# Reading a Nanobody Interface on a Periplasmic Metal Sensor

Target, a periplasmic heavy metal sensor from *Mesonia*: MKSIISLLLIGFLTINIQAQEVLASEVTPQIEQQVENEVKILKNKLALTGKQESLIRLKLKNFGVKEQEIIKSSLQPEEKKKAVMALKQNEVLEMRNILTDAQYNQYVSMMLEKK
Starting nanobody: QVKLEESGGGLVQAGRSLRLSCAASEHTDDIWIMGWFRQAPGKERESVAVIFFFVGKTSYADSVKGRFTISRDNAKKTLYLQMNSLKPEDTAVYYCAAKDYSPDYKASWGQGTQVTVSS

Modelled complex:
């Protein structure tokens, strides 16, 4: 009983702690600067609230770290390209959980206008 | 580069329907998002409906929810916009747009098709 519970708790705690530590330790100054630039654009274009801004900042940092992991991986160049695009699509979809319908439609429009 | 060609616009009475088509060119394997936009005279272009290819999800402007349906025929590489219960305020030039997942990130736009809804 105690060993089984300890294994489950250690496994859950290790995954949570390791995911959080990896995120914090892997957020480079370049990622932070890129996130702040993107948040500034989104705040101006979408009239973000302070709460929306904070949630988006956290999400973009997480995606920035995941993008770096893909870039540094041993995947072939075409596989890296596809993984980054899938990550970006997930980012776009997860923004729906933060933005209103009107903001989200504007957000998607900005993506189609971006070079 | 994806080339897009819209068709299906025209003059129609309020309450009626139109179906717009957007044919995509030989670069369709790289497309990951497509959508319909519209621009009425003197107004900014606005998003109408978007489809996300990887997850198969759609998004609609509030003004068209329940009346418009975006869909795709994978075999024909064609995007559709079924527009039901049309209103005079739907009058606009409708544009198809696509973004591939190329690192060079180029959005492609069609030439537009006029939809005019008369009362």
């Amino acid at each position: 009983m105690k060993s089984i519970i300890s294994l489950l708790l250690i496994g859950f705690l290790t995954i949570n702690i390791q995911a959080q530590e990896v995120l914090a330790s892997e957020v480079t100054p370049q990622i932070e600067q890129q996130v702040e630039n993107e948040v500034k654009i989104l705040k101006n274009k979408l009239a973000l609230t302070g709460k929306q801004e904070s949630l988006i900042r956290l999400k973009l940092k997480n995606f920035g770290v995941k993008e770096q992991e893909i870039i540094k991986s041993s995947l072939q160049p075409e596989e890296k390209k596809k993984a980054v695009m899938a990550l970006k699509q997930n980012e776009v979809l997860e923004m729906r959980n933060i933005l209103t319908d009107a903001q989200y439609n504007q957000y998607v429009s900005m993506m189609l206008e971006k070079k | 580069q994806v080339k897009l060609e819209e068709s299906g616009g025209g003059l129609v009475q309020a309450g009626r329907s139109l179906r717009l088509s957007c044919a995509a060119s030989e670069h369709t394997d790289d497309i990951w998002i497509m959508g319909w936009f519209r621009q009425a005279p003197g107004k900014e272009r606005e998003s109408v409906a978007v489809i996300f290819f990887f997850v198969g999800k759609t998004s609609y402007a509030d003004s068209v929810k329940g009346r418009f349906t975006i869909s795709r025929d994978n075999a024909k590489k064609t995007l559709y916009l079924q527009m039901n219960s049309l209103k005079p305020e739907d009058t606009a030039v409708y544009y198809c747009a696509a973004k591939d997942y190329s690192p060079d990130y180029k959005a492609s736009w069609g030439q537009g098709t006029q939809v005019t809804v008369s009362s």

The target's contact surface was largely helical. Nonpolar residues (Met85, Val92, Leu93, Val108, Met111, Leu112) lay among polar and charged ones (Lys81, Lys88, Gln89, Asp101, Asn105). Against it the nanobody set Trp32 from its first binding loop (CDR1), Phe52, Phe54, Val55, Lys57 and Ser59 from its second (CDR2), and Tyr101 and Ala107 from its third (CDR3), with framework residues such as Phe37 and Trp109 at the edge. Residues are numbered sequentially along each chain.

The structures and the effects described here are all model-based predictions, and none has been tested by experiment. Each mutant was compared with the parent sequence, meaning the best design up to that point.

## 1. F52M and A107E

With F52M and A107E together, the affinity of the binder for the target was predicted to fall, so the parent sequence was kept. In the parent, Phe52 in CDR2 lay against target Gln89, Val92, Leu93, Tyr104 and Val108, while Ala107 in CDR3 touched target Leu112. Neither new side chain could be placed reliably. A charged Glu probably sits poorly beside a nonpolar leucine, but the pair cannot be separated.

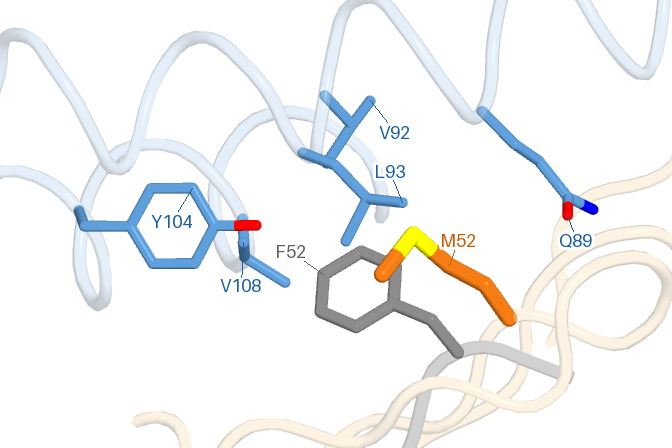
F52M, with the old side chain in gray, the new one in orange and target residues Gln89, Val92, Leu93, Tyr104 and Val108 in blue. In every panel, a dashed line is a polar contact in that particular model; a bond that most other predictions lack is treated as absent in the text.

## 2. A97S

Once A97S was introduced, the predicted interaction between binder and target persisted essentially unaltered, and the parent sequence stayed in place. Ala97, at the start of CDR3, had no steady contact with the target, and Ser97 made only a faint one with target Leu112. The model also showed a salt bridge between binder Asp62 and target Arg96, without any clear gain. So small a change at the margin probably had little to act on.

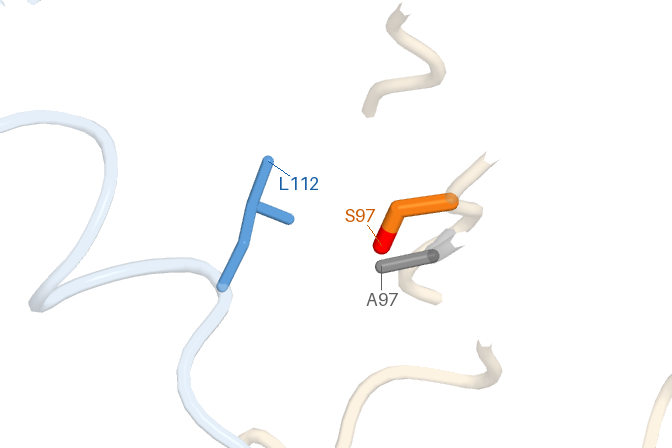
A97S beside target residue Leu112.

## 3. Y105F and A107S

Y105F and A107S together appeared to have almost no effect on predicted binding to the target, and they were not carried forward. Tyr105 in CDR3 had only grazed target Met111; Phe105 instead settled against target Ile5 and Leu9. Ser107 kept Ala107's contact with target Leu112, and binder Lys99 gained one with Met111. Ser is only slightly larger than Ala, which may be why it was accommodated. The new contacts brought no predicted advantage.

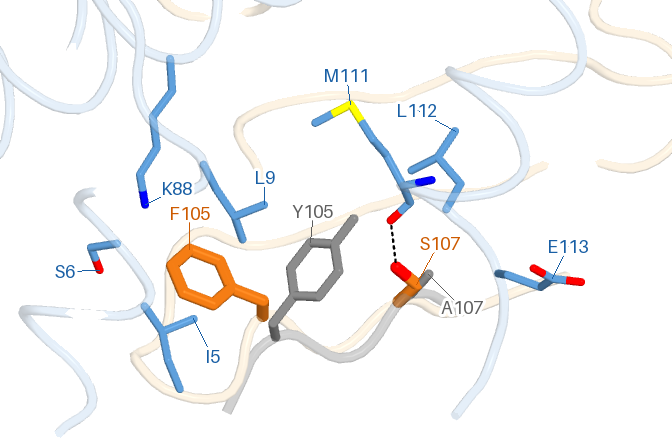
Y105F and A107S, with the old binder laid onto the new pose, near target residues Ile5, Leu9, Lys88, Met111 and Leu112.

## 4. W32F

W32F is worth a look, because it was predicted to improve binding to the target; it was carried forward into the parent sequence. Trp32 in CDR1 had lain against target Lys88, Gln89 and Met111, with its backbone hydrogen-bonded to Gln89. Phe32 kept that hydrogen bond and the contacts with Lys88 and Gln89, but exchanged Met111 for Met85. A likely reason is that the smaller aromatic ring fitted this mixed surface better.

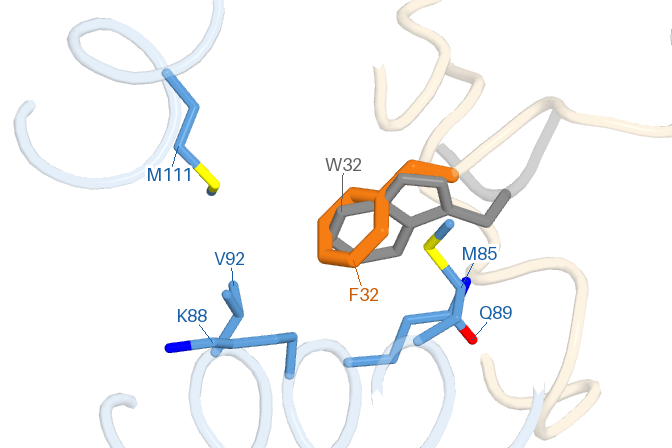
W32F among target residues Met85, Lys88, Gln89, Val92 and Met111.

## 5. P103E

The binder was changed by P103E. What followed for predicted binding was no appreciable net effect, and the parent sequence was retained. Pro103 in CDR3 had no steady contact with the target, and neither did Glu103. Even a new negative charge seems to matter little where the side chain meets nothing.

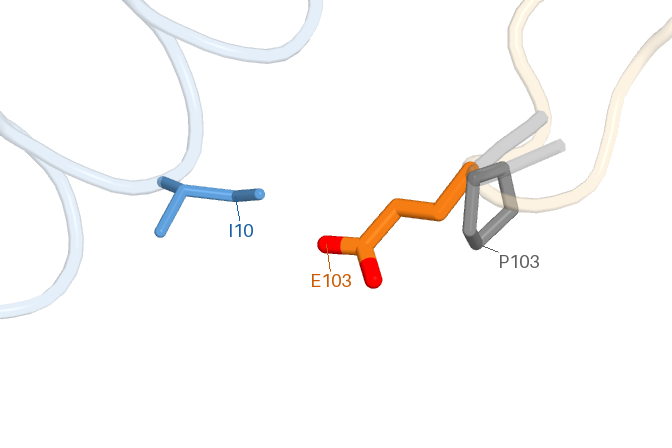
P103E, with the old binder laid onto the new pose, near target residue Ile10.

## 6. I33A and A107Y

The binder was altered by I33A and A107Y. Its predicted grip on the target was greatly loosened, and the parent sequence was kept. Ile33 in CDR1 and Ala107 in CDR3 had both rested on target Leu112. In the mutant neither position could be modelled with confidence. One change removed nonpolar bulk and the other added a large ring, so both may have disturbed the same spot; their shares cannot be told apart.

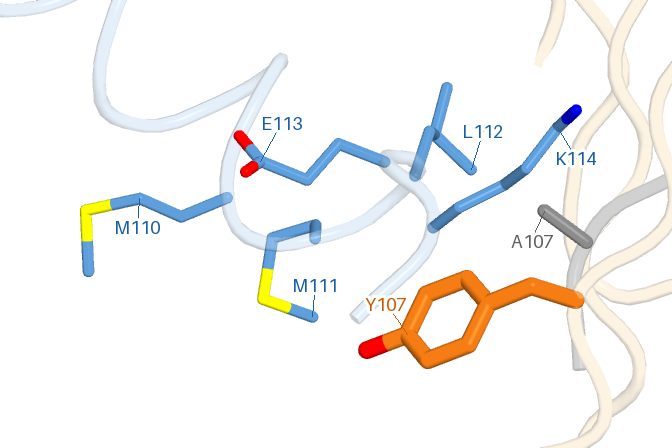
A107Y near target residues Met110, Met111, Leu112, Glu113 and Lys114.

## 7. K106Y

With K106Y, the predicted affinity of the binder for the target stayed about where it was, and the change was not carried forward. Lys106 in CDR3 had no steady partner, whereas Tyr106 lay against target Lys115. The change removed a positive charge from the neighborhood of a target lysine and supplied an aromatic ring, yet this contact alone earned no clear predicted gain.

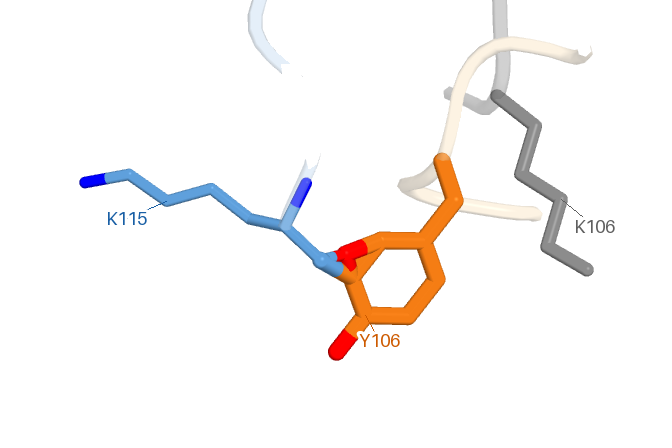
K106Y beside target residue Lys115.

## 8. F52Y and F54S

Once F52Y and F54S were introduced, the interaction between this binder and the target was predicted to weaken severely, so the parent sequence remained. Phe52 had been in contact with target Gln89, Val92 and Leu93. Phe54, also in CDR2, had touched Met85 and Gln89 and formed a backbone hydrogen bond to Gln89. Neither replacement had a dependable position. Both changes added a polar hydroxyl group, which may suit the nonpolar part of this surface poorly, but the mutant does not show which did the harm.

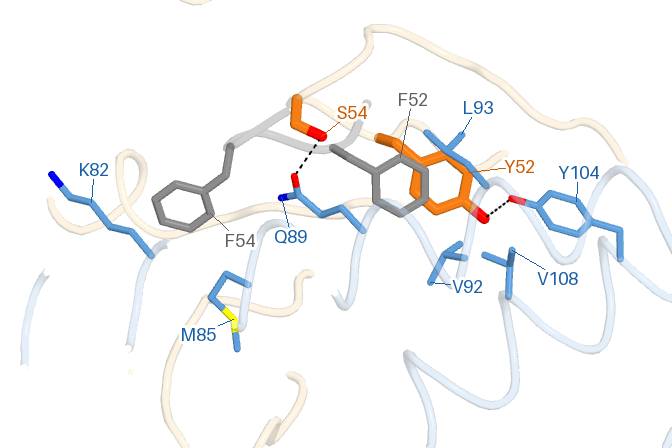
F52Y and F54S among target residues Lys82, Met85, Gln89, Val92, Leu93, Tyr104 and Val108.

## 9. Y101D and K106Y

Y101D and K106Y together appeared to improve predicted binding to the target, and both entered the parent sequence. Tyr101 in CDR3 had touched target Met85 and Lys88; Asp101 kept only Met85. Tyr106 again lay against target Lys115. Since K106Y alone had made almost no difference in the same parent, the gain probably depended on Y101D, either by itself or in combination. A negative charge may suit a surface containing Lys81 and Lys88, although no salt bridge was seen.

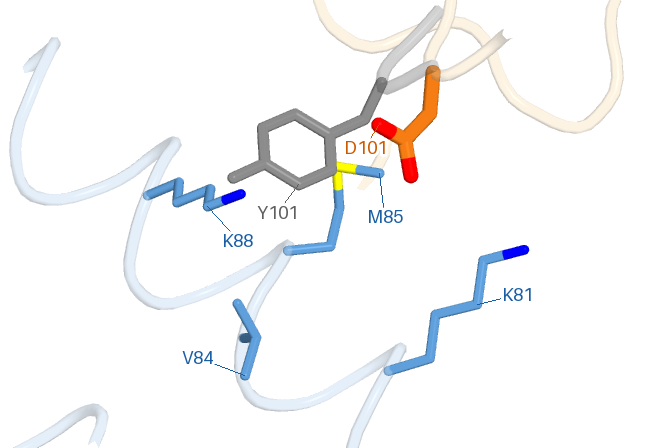
Y101D near target residues Lys81, Val84, Met85 and Lys88.

## 10. F54E

F54E is worth a look, because it was predicted to improve binding to the target; it was carried forward. Phe54 in CDR2 had lain against target Lys82, Met85 and Ala86, with a backbone hydrogen bond to Gln89. Glu54 kept every one of these contacts, so the list itself does not explain the gain. The negative charge of Glu beside Lys82 may have contributed.

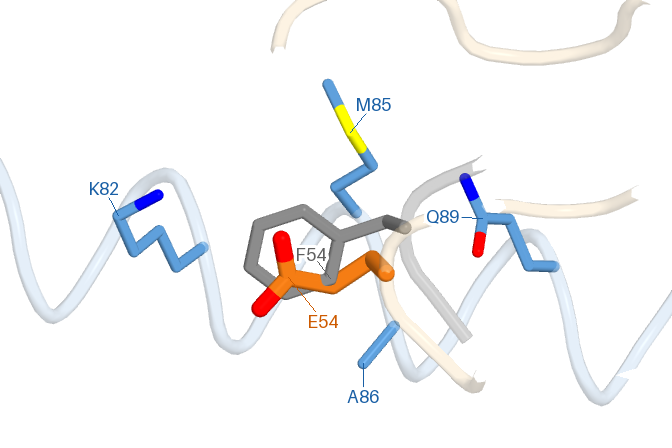
F54E among target residues Lys82, Met85, Ala86 and Gln89.

## 11. V55I

The binder was changed by V55I. What followed for predicted binding was little or no net effect, and the parent sequence stood. Val55 in CDR2 touched target Ala86 and Gln89 and formed a backbone hydrogen bond to Gln89. Ile55 kept all of this and added target Asn90, while binder Glu54 gained a salt bridge with Lys82. The slightly larger nonpolar side chain was evidently tolerated in the model, but its extra contacts brought no clear benefit.

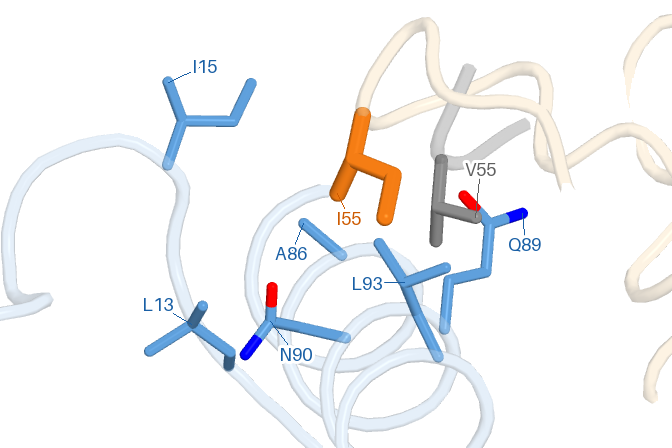
V55I near target residues Leu13, Ile15, Ala86, Gln89, Asn90 and Leu93.

## 12. F52L

The binder was altered by F52L. Its grip on the target was predicted to be greatly loosened, and the parent sequence was kept. This mutant tested position 52 alone. Leu52 still met target Val92 and Leu93 but lost Gln89. New contacts elsewhere, including a salt bridge from binder Asp30 to target Lys81, did not compensate. Leu is nonpolar but lacks an aromatic ring, and that loss is the likeliest reason.

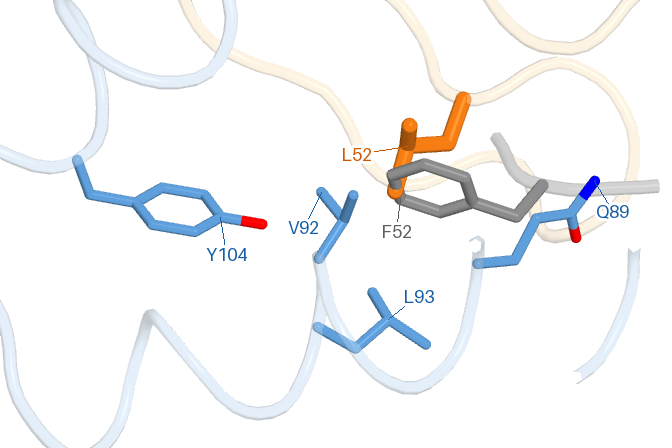
F52L among target residues Gln89, Val92, Leu93 and Tyr104.

## 13. E54D

With E54D, the affinity of the binder for the target was predicted to fall, and Glu54 was retained. Asp54 kept the contacts with target Met85 and Ala86 and the backbone hydrogen bond to Gln89. It even gained a salt bridge with Lys82 and a further hydrogen bond to Gln89. The contacts therefore do not explain the loss. Asp carries the same charge as Glu on a shorter side chain, so charge alone seems not to be enough here.

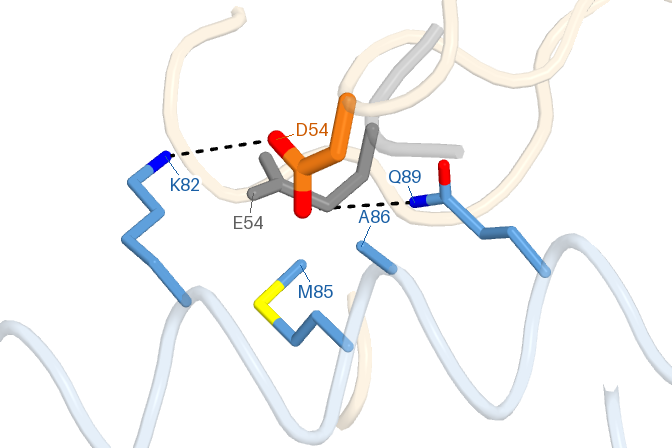
E54D among target residues Lys82, Met85, Ala86 and Gln89.

## 14. V55T and S59G

Once V55T and S59G were introduced, the interaction between this binder and the target was predicted to weaken severely; neither was carried forward. Thr55 kept the backbone hydrogen bond to target Gln89 and the contact with Ala86, but no longer packed against Gln89. Ser59, also in CDR2, had hydrogen-bonded to target Arg96. Gly59, which has no side chain to offer, only brushed Leu93. A new hydrogen bond from binder Lys57 to Asn90 did not offset the damage, which cannot be divided between the two changes.

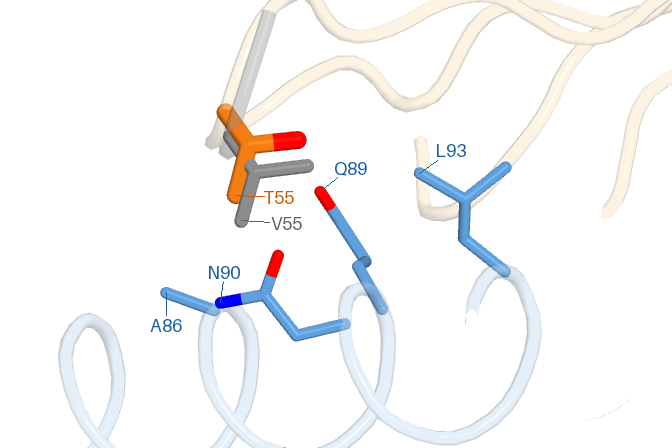
V55T near target residues Ala86, Gln89, Asn90 and Leu93.

## 15. S102N

S102N appeared to have next to no effect on predicted binding to the target, and the parent sequence was kept. Ser102 in CDR3 had no steady contact with the target, and the larger, still polar Asn102 found none. With no partner before or after, a near-neutral result is unsurprising.

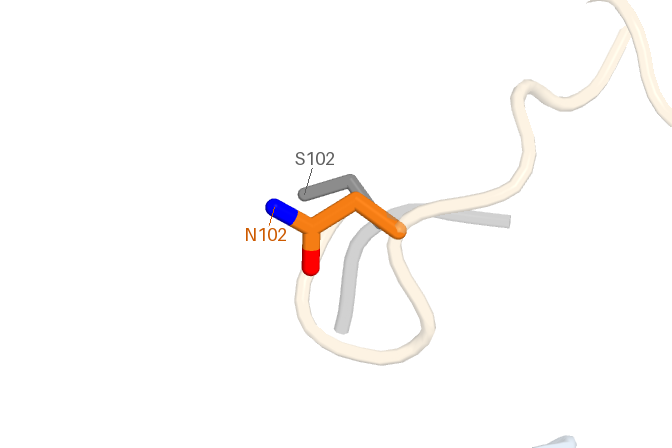
S102N, with the old binder laid onto the new pose and no target residue close enough to be drawn.

## 16. F52Y and P103R

F52Y and P103R are worth a look, because together they were predicted to impair binding to the target greatly; the parent sequence was kept. Phe52 had again touched target Gln89, Val92 and Leu93, while Pro103 had no steady contact. Neither Tyr52 nor Arg103 could be placed confidently. Tyr keeps the aromatic ring but adds a polar hydroxyl, which may be unwelcome beside Val92 and Leu93. The part played by Arg103 remains unknown.

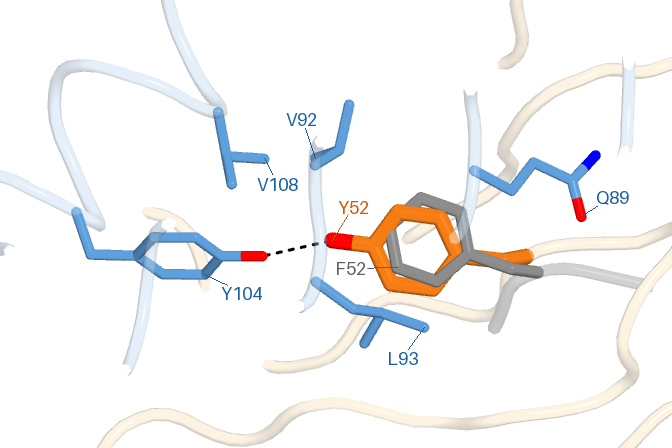
F52Y among target residues Gln89, Val92, Leu93, Tyr104 and Val108.

## 17. A107M

The binder was changed by A107M. What followed was a large predicted impairment of binding, and Ala107 was retained. Met107 still touched target Leu112, and salt bridges appeared from binder Asp30 to Lys81 and from binder Glu54 to Lys82. Nothing in these contacts accounts for the loss. The extra bulk of Met at a position occupied by a very small residue is a plausible cause.

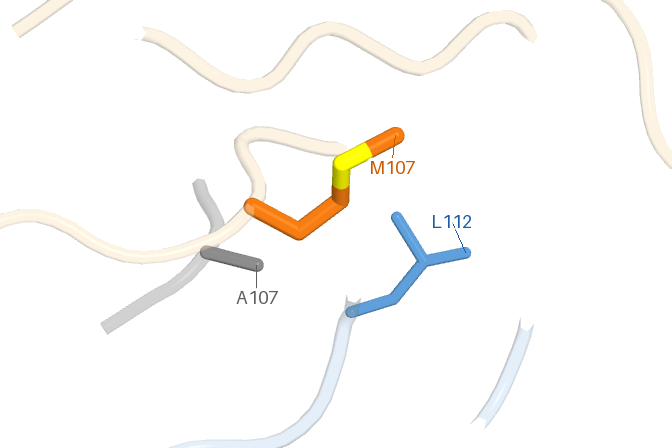
A107M beside target residue Leu112.

## 18. S59N

The binder was altered by S59N. Its predicted grip on the target was kept about as it was, and the change was not carried forward. Asn59 preserved the hydrogen bond to target Arg96 and added a contact with Tyr104, while binder Asp30 formed a salt bridge with Lys81. Asn is polar like Ser, which may explain why it was tolerated.

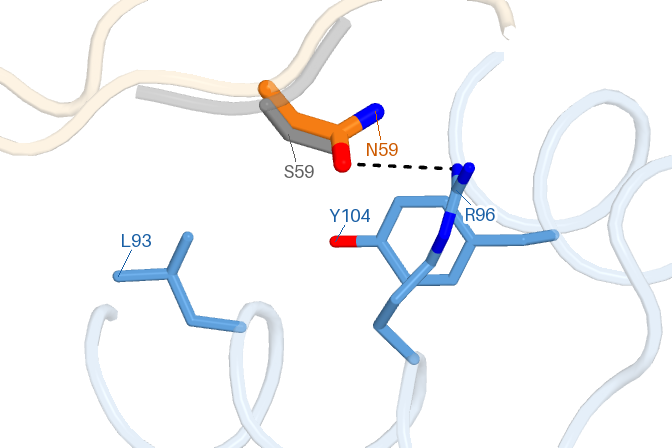
S59N among target residues Leu93, Arg96 and Tyr104.

## The final design

The best design overall was the parent sequence carrying W32F, Y101D, K106Y and F54E. Its binding was predicted to be far better than that of the starting nanobody.

Final nanobody: QVKLEESGGGLVQAGRSLRLSCAASEHTDDIFIMGWFRQAPGKERESVAVIFFEVGKTSYADSVKGRFTISRDNAKKTLYLQMNSLKPEDTAVYYCAAKDDSPDYYASWGQGTQVTVSS

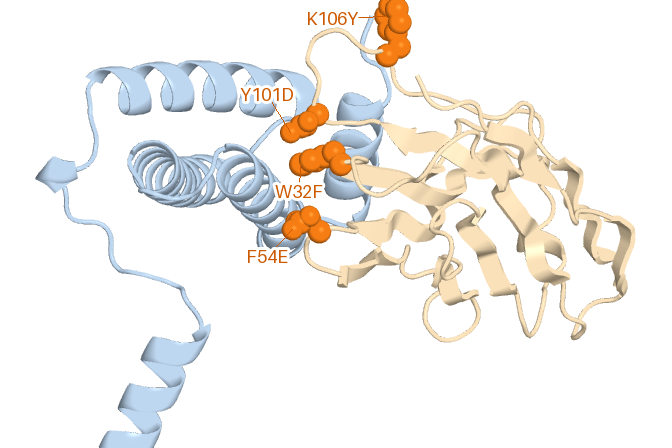
The whole final complex, with the target in pale blue, the binder in pale orange and the side chains that differ from the start as orange spheres.

## What this target wants from a binder

The predictions favor an aromatic, nonpolar side chain at position 52, set against target Gln89, Val92 and Leu93. Phe served best there: Leu alone was far worse, and Met and Tyr appeared only in mutants that also lost ground. At position 32 they favor the smaller ring of Phe over Trp, with the backbone hydrogen bond to Gln89 preserved.

Near the target's lysines, acidic side chains did well. Glu was preferred at position 54, but the shorter Asp was not an equal substitute. Asp at position 101 was favored alongside Tyr106, while Tyr106 alone was nearly neutral.

Position 107, facing Leu112, calls for a small residue. Ala was kept, Ser was tolerated beside Y105F, and Met alone was strongly disfavored; Glu and Tyr fell in losing pairs. At position 55, Val and Ile were about equal. At position 59, Ser and Asn both kept the hydrogen bond to Arg96. Thr55 and Gly59 are best avoided together, though which did the harm is unresolved.

Changes at 97, 102 and 103 that met little or nothing on the target did little when made alone. Nor did added contacts guarantee a better prediction: several mutants gained salt bridges and still fell behind.